Reshaping a minibinder against a tryptophan-bearing helical surface

A tryptophan lies amid a largely hydrophobic helical surface on Altered inheritance of mitochondria protein 19 from Mucorales. Here an 87-residue minibinder is fitted against that surface. All structures and binding effects below are predictions, and nothing has been measured.

Target sequence, possibly one domain of the protein: MTDNLFERIDKQSESPYPVWALSAFNLATVPASFRNAPGLPHPIVSIAFSAIFAGAGYVVNTGDSDNGSGIATAWGLSWAFLHAKKAILSRKPLPLALLGAVTVNTYIYGKKTLKVNGYL

Starting binder: MIAVLLKALKLFLELLGLLINGIDHHKLEEIKKAIIEMIENAEDDEELVIAVAAYISYIYFERAMEKLAKEAEEEEEEEGEEDEEDN

Predicted structure:
């Protein structure tokens, strides 16, 4: 019997949809990035991360959420390392929303990754 | 940083291709060597972070390939055990 919030979060990490939504969001920011909107990554970077997140979602979708979560977490942390300061300092809604989406996504899949590797 | 990211993307897509189309151990070893080279050649923190993320992805892709191969073997065994049992 499942009866708490943490089990519902764990079910989300078994779904590819959060990371595929993040992939789509990254891709959707590409036109703004080509227009030099502040706080966004270079358009090529956004396209690359979109492809990477889509692939991570594919691995999750094969029913292998343990390994797919690890891939999604690794690249979510990398995105944050490379771009979080730029997004925060821009003080613009679009880069902040993208950072928020990356943060939530990394939390969902990162929790699964830590659990699988015995840290939770 | 863009050049390293694009190389990491290329290797990521190659790993995904191996997962979809079947394991090629020679190709897998080549990808591993390329990622290790990226780590060794990283010139700054950005390149290092990307190279390390690529390596972590490689580890998880390798595990995913092994899991899929094992599940395929188990599926064949279950199909061979399938019969008219009720429950």

The binder's first helix lies along the target from His42 to Tyr58, while its third runs from the target's Leu82 past Trp75 to Asp64. Each mutant is made from, and compared with, the best design so far, called the reference. Substitutions and bare position numbers always refer to the binder.

With L5K/V49A, computed binding goes down. Binder Leu5 covers the target's Val45, Ala48 and Phe49, whereas lysine reaches only Val45. On the third helix, alanine at 49 keeps target Phe81 but loses Ser78. Both substitutions thin the packing, and one brings a charge to a greasy patch, so either could be responsible.

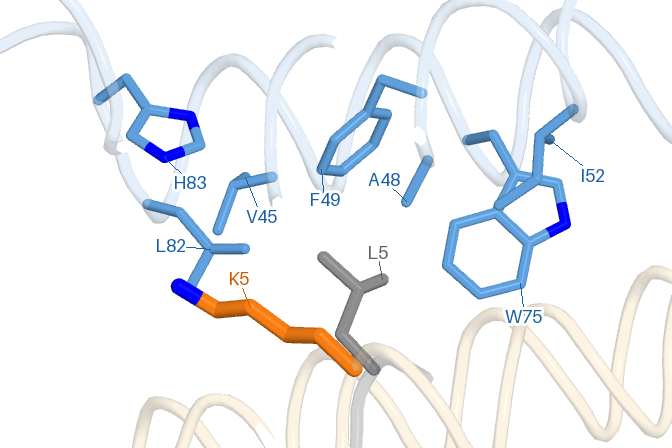
L5K near target Val45, Ala48 and Phe49, with the old side chain gray, the new one orange and target residues blue. These views use one predicted model apiece and draw its polar contacts as dashes; the text counts only contacts that most of the models share.

The mutant A54L/Y60N makes computed binding go up. Alanine at 54 only grazes the target's Trp75, while leucine packs against it. Asparagine at 60 gives up the tyrosine's hydrogen bond to target Asn117 but still meets Asn67, Gly70 and Ile71. Better cover of the tryptophan or less bulk at 60 may explain the gain. Both substitutions enter the reference.

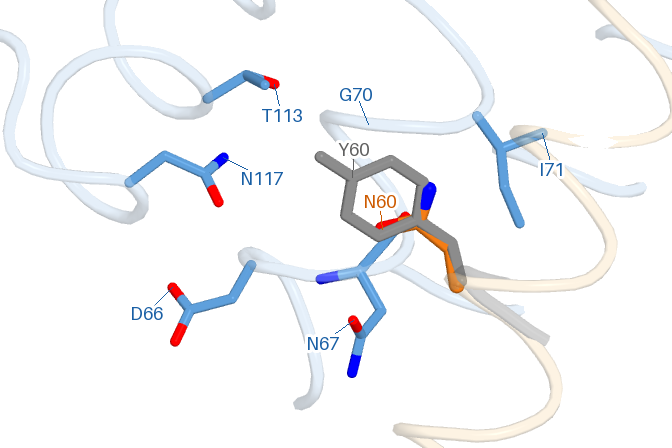
Y60N beside target Asn67, Gly70, Ile71 and Asn117.

I23L/L54I leaves computed binding about the same. Position 23, in a loop, makes no lasting target contact with either residue. Isoleucine at 54 packs on the target's Trp75 as leucine does, suggesting that either shape serves. The reference stays, as it does after any tie or loss.

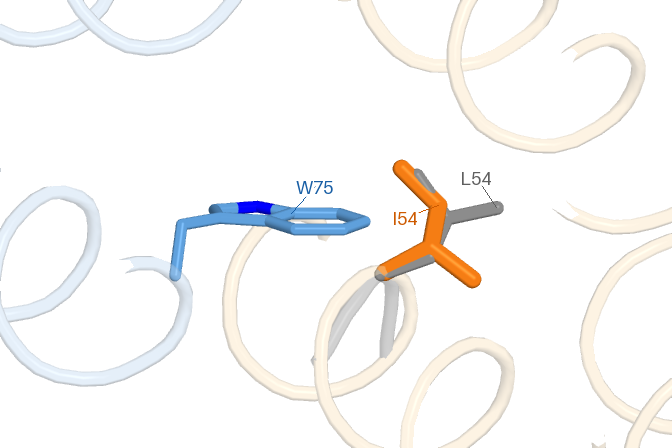
L54I next to target Trp75.

For L6Y/S57M, computed binding goes down sharply. Binder Leu6 rests on the target's Ile44, and tyrosine finds no stable contact in its place. Methionine at 57 trades the serine's hydrogen bond to target Trp75 for packing on Trp75 and Ile71. Binder Leu9 and Phe12 also lose contacts, so the added bulk may be unseating the first helix.

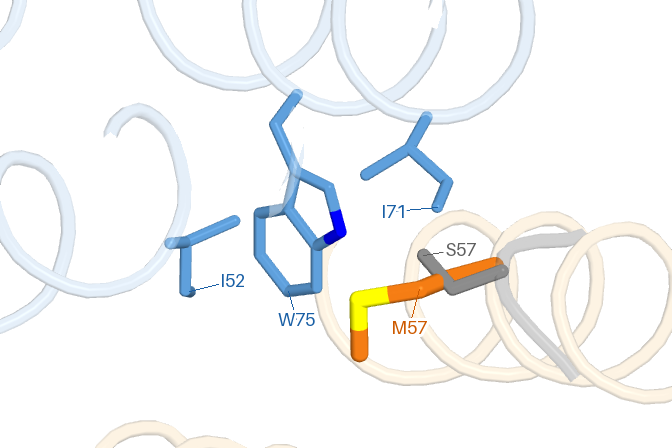
S57M among target Ile52, Ile71 and Trp75.

Computed binding holds steady with L19V/K67R. Position 19 only brushes the target, at Val59 before and Tyr58 after. Arginine at 67 preserves the lysine's salt bridge to target Asp64 and adds some packing, so either positive side chain appears adequate.

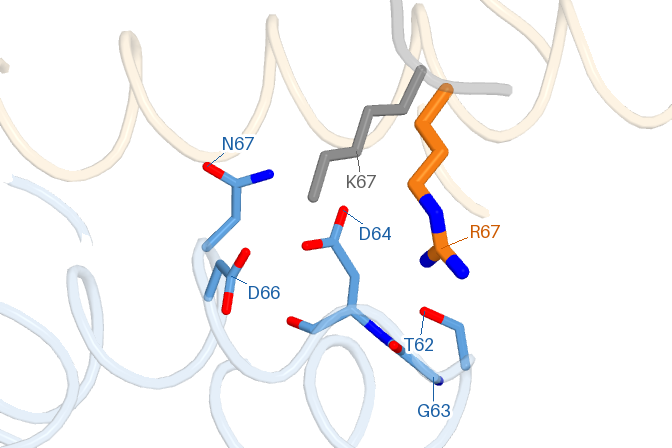
K67R near target Asp64 and Asn67.

F12H/K67R brings no real change in computed binding. Binder Phe12 packs on the target's Ile52, Gly55 and Ile71. Histidine keeps only Ile52 but hydrogen bonds to its backbone, perhaps offsetting the lost packing. Arginine at 67 again pairs with target Asp64.

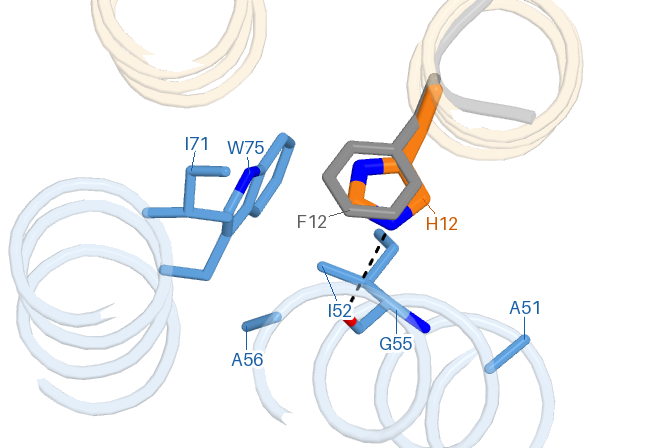
F12H beside target Ile52, Gly55 and Ile71.

When L19V/S57A is tested, computed binding goes down. Alanine at 57 packs on the target's Ile71 but cannot hydrogen bond to Trp75, and binder Leu9 loses target Ile52. Valine at 19 remains peripheral and was tolerated earlier. That casts suspicion on the missing serine hydroxyl, though this pair does not isolate it.

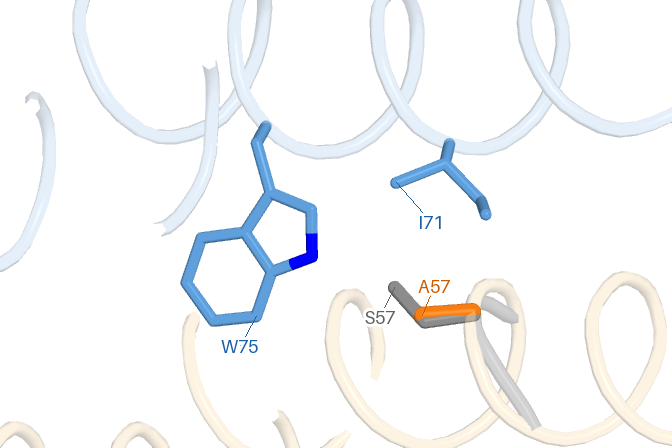
S57A with target Ile71 and Trp75.

N60Y/A64R makes computed binding go down. The restored tyrosine at 60 meets the same target residues as asparagine, without recovering its bond to Asn117. Arginine at 64 exchanges the alanine's contact with target Asn67 for hydrogen bonds to Thr62 and a salt bridge with Asp64. These attractive contacts do not explain the loss; the cost may lie in bulk at 60 or in fixing a flexible arginine in place.

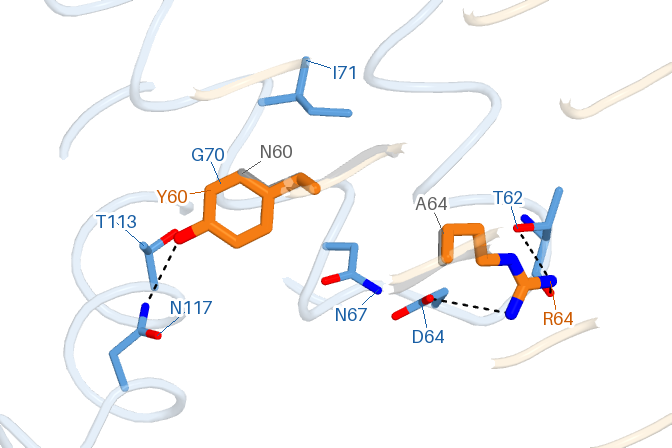
N60Y and A64R near target Thr62, Asp64, Asn67, Gly70 and Ile71.

With L6F/L54R, computed binding goes down steeply. The two leucines being replaced pack on the target's Ile44 and Trp75, respectively. The mutant cannot be placed reliably on the target, so its contacts are unknown. An aromatic ring at 6 has now featured in two large losses, but a charge at 54 could be just as disruptive.

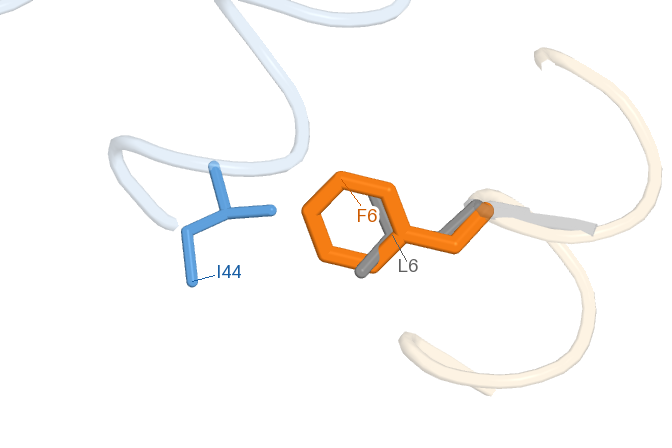
L6F beside target Ile44.

F12H/L19V leaves computed binding essentially level. Histidine at 12 again bonds to the backbone of the target's Ile52 while giving up Gly55 and Ile71, and valine at 19 skims target Tyr58. Binder Leu16 picks up target Gly55, which may help compensate.

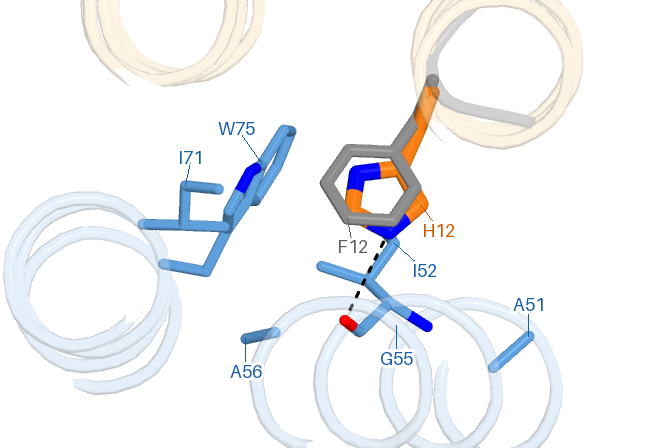
F12H among target Ala51, Ile52, Gly55 and Ile71.

For F12H/S57A, computed binding is about unchanged. Histidine at 12 makes its backbone bond to the target's Ile52, and alanine at 57 swaps the bond to target Trp75 for contact with Ile71. The serine's hydrogen bond is therefore dispensable in this setting, and the earlier loss with alanine seems to depend on the accompanying substitution.

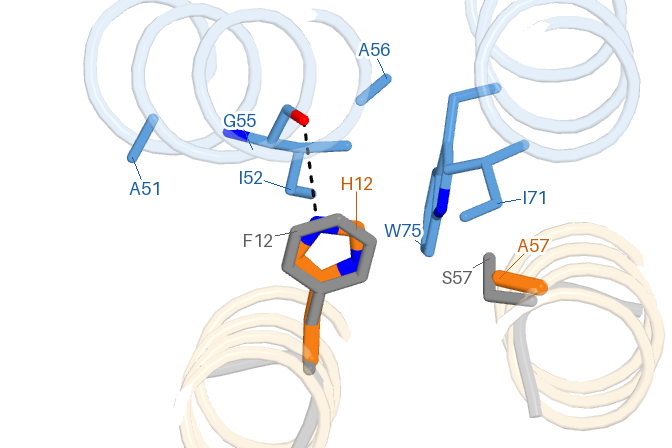
F12H and S57A around target Ile52, Ile71 and Trp75.

Computed binding barely moves with K32R/K67R. Position 32, on the second helix, has no persistent contact with the target before or after. Arginine at 67 maintains the salt bridge to target Asp64, so the charge pairing is the same as in the reference.

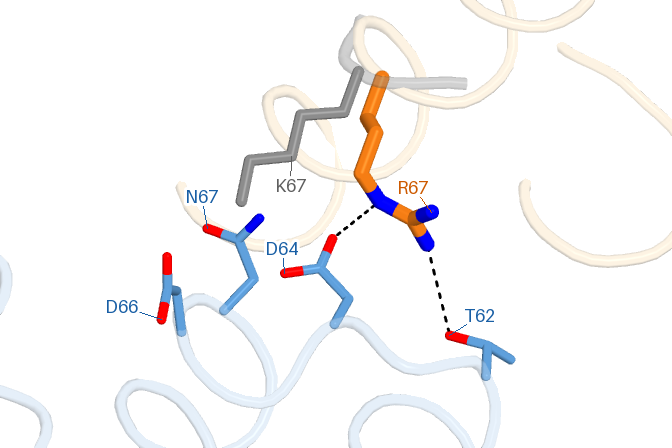
K67R beside target Thr62, Asp64, Asp66 and Asn67.

With F12Y/F61L, computed binding goes up. Tyrosine at 12 keeps the phenylalanine's packing on the target's Ile52, Gly55 and Ile71 and adds hydrogen bonds to the backbone of Ile52 and Ala56. Leucine at 61 retains target Ile71 but releases Val59, and binder Leu54 slips to a marginal contact with target Trp75. The new bonds may help, as may the smaller residue at 61. This mutant becomes the reference.

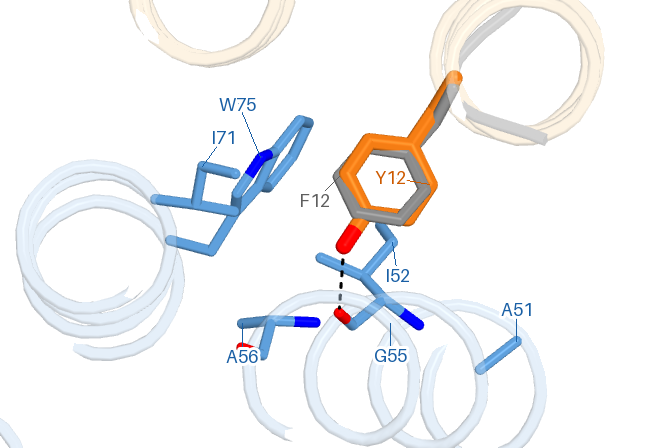
F12Y with target Ile52, Gly55, Ala56 and Ile71.

A8L/L19T makes computed binding go down. Alanine at 8 just reaches the target's Trp75, and leucine there makes no consistent contact. Binder Leu19 packs on target Tyr58 in this reference, whereas the shorter, more polar threonine hardly reaches it. Binder Leu5 and Ile50 also lose target Phe49 and Leu82, respectively, suggesting a wider loosening.

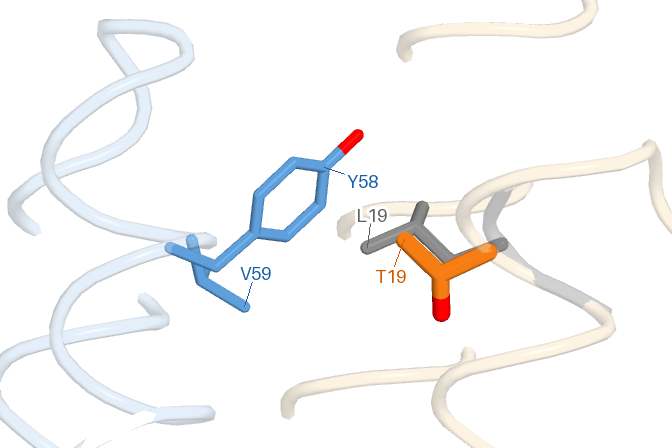
L19T near target Tyr58 and Val59.

The pair L54V/N60W sees computed binding go down by a wide margin. Valine at 54 regains packing on the target's Trp75, and tryptophan at 60 adds target Thr113 to the asparagine's contacts, while binder Ala53 loses target Ala74. A large ring beside target Gly70 may prop the helices apart, consistent with the results for tyrosine, though the valine could contribute.

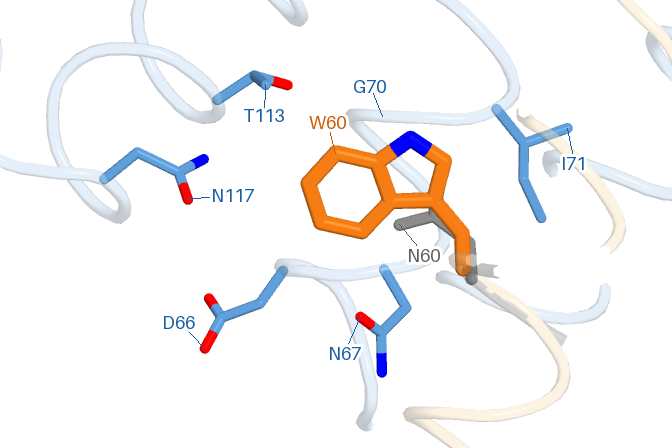
N60W among target Asn67, Gly70, Ile71 and Thr113.

Y12H/E84H has little effect on computed binding. Histidine at 12 loses both of the tyrosine's backbone bonds and packs only on the target's Ile52, which binder Leu9 also regains. Position 84, in the tail, forms no lasting contact either way. The tie weakens the idea that the tyrosine's bonds drove the earlier gain.

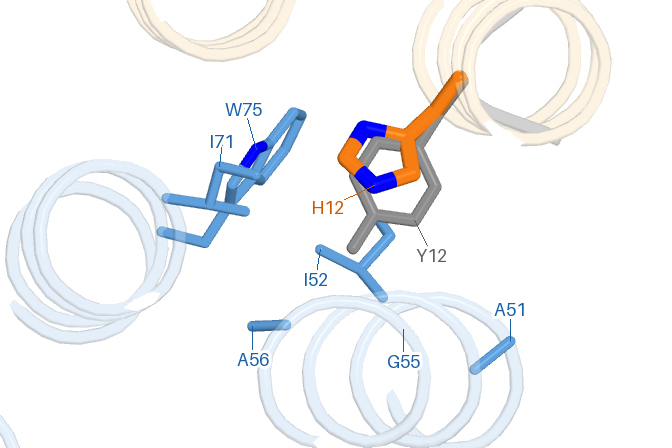
Y12H beside target Ile52, Gly55, Ala56 and Ile71.

For A53L/L54I, computed binding goes down heavily. Binder Ala53 sits against the target's Ala74 and Trp75. Leucine there also reaches Ser78, but binder Met1, Asp45 and Val49 lose target Leu82, Phe81 and Ser78, respectively. Isoleucine at 54 only grazes target Trp75, like the leucine before it, and was tolerated in an earlier reference. The likelier cause is thus leucine at 53 wedging that end of the interface open.

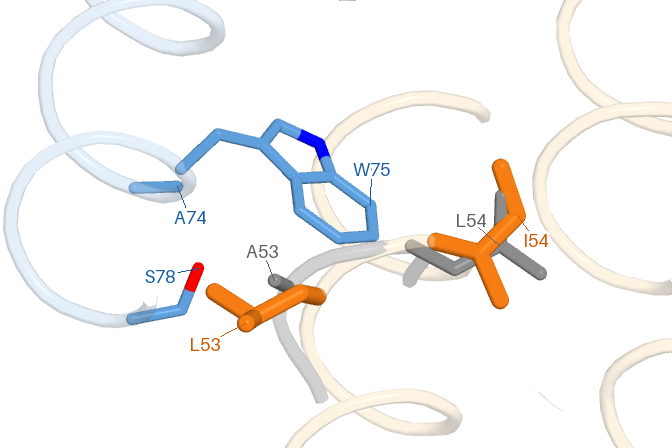
A53L and L54I against target Ala74, Trp75 and Ser78.

Computed binding stays roughly where it is with Y12H/K67R. Histidine at 12 again retains only the target's Ile52, and binder Leu9 returns to that residue, possibly making up for some lost contact. Arginine at 67 conserves the salt bridge with target Asp64.

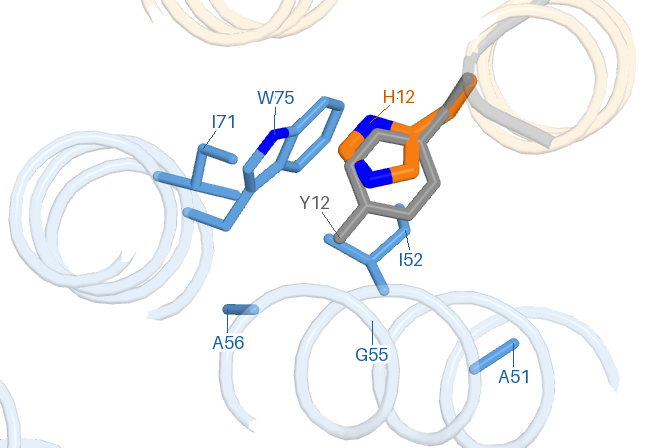
Y12H near target Ala51, Ile52, Ala56 and Trp75.

Y12H/R63K also leaves computed binding much the same. Histidine at 12 sheds the backbone bonds, and lysine at 63 gives up the arginine's hydrogen bond to the target's Asn67, which binder Ala64 now touches. Neither set of bonds appears essential. Leucine at 61, present in all these ties, may deserve some credit for the earlier gain, although it is never tested alone.

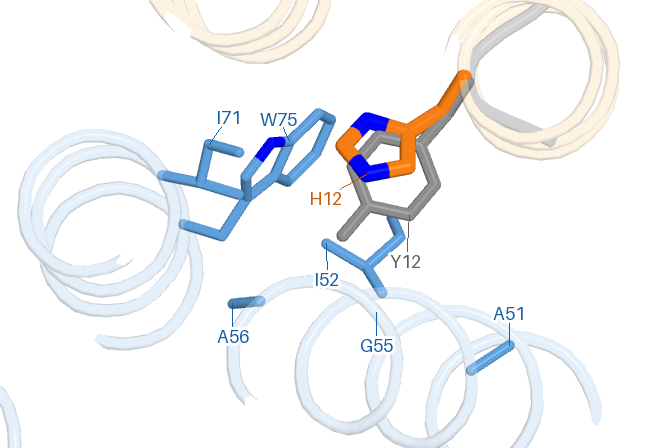
Y12H among target Ile52, Gly55, Ala56 and Ile71.

The best design overall carries F12Y/A54L/Y60N/F61L. Its computed binding is higher than that of the starting binder, and its interface is predicted with confidence.

Final binder: MIAVLLKALKLYLELLGLLINGIDHHKLEEIKKAIIEMIENAEDDEELVIAVALYISYINLERAMEKLAKEAEEEEEEEGEEDEEDN

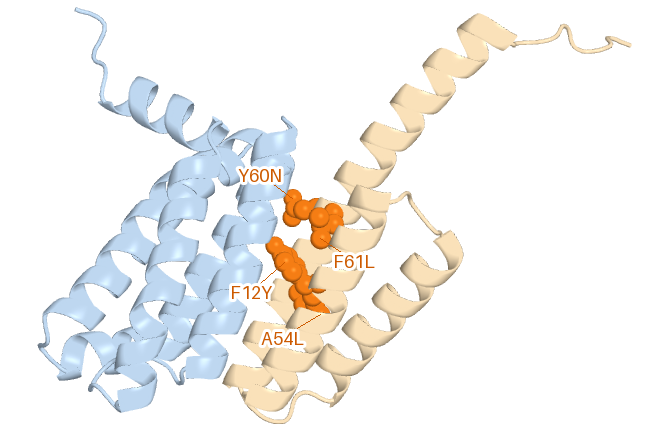
The whole final complex, with the target pale blue, the binder pale orange and the side chains that differ from the start as orange spheres.

The predictions favor a close, mostly hydrophobic fit along two binder helices. On the first, they favor leucines at 5 and 6 over the target's Ile44, Val45, Ala48 and Phe49, and nonpolar contact from 19 and 20 with target Tyr58. Position 12 suits a ring against target Ile52: tyrosine is retained, and histidine does about as well.

On the third helix, the favored pattern has valine at 49 and isoleucine at 50 covering the target's Ser78, Phe81 and Leu82. Beside target Trp75, it has alanine at 53, leucine or isoleucine at 54 and a small residue at 57, with serine the safer choice. Asparagine at 60 and leucine at 61 lie against target Ile71, and lysine or arginine at 67 pairs with target Asp64.

The features to avoid, each inferred from paired substitutions, are aromatic rings at 6 and 60, larger side chains at 53 and 57, and charges at 5 and 54. Added contacts alone are a poor guide: several bulkier mutants gain them while computed binding goes down.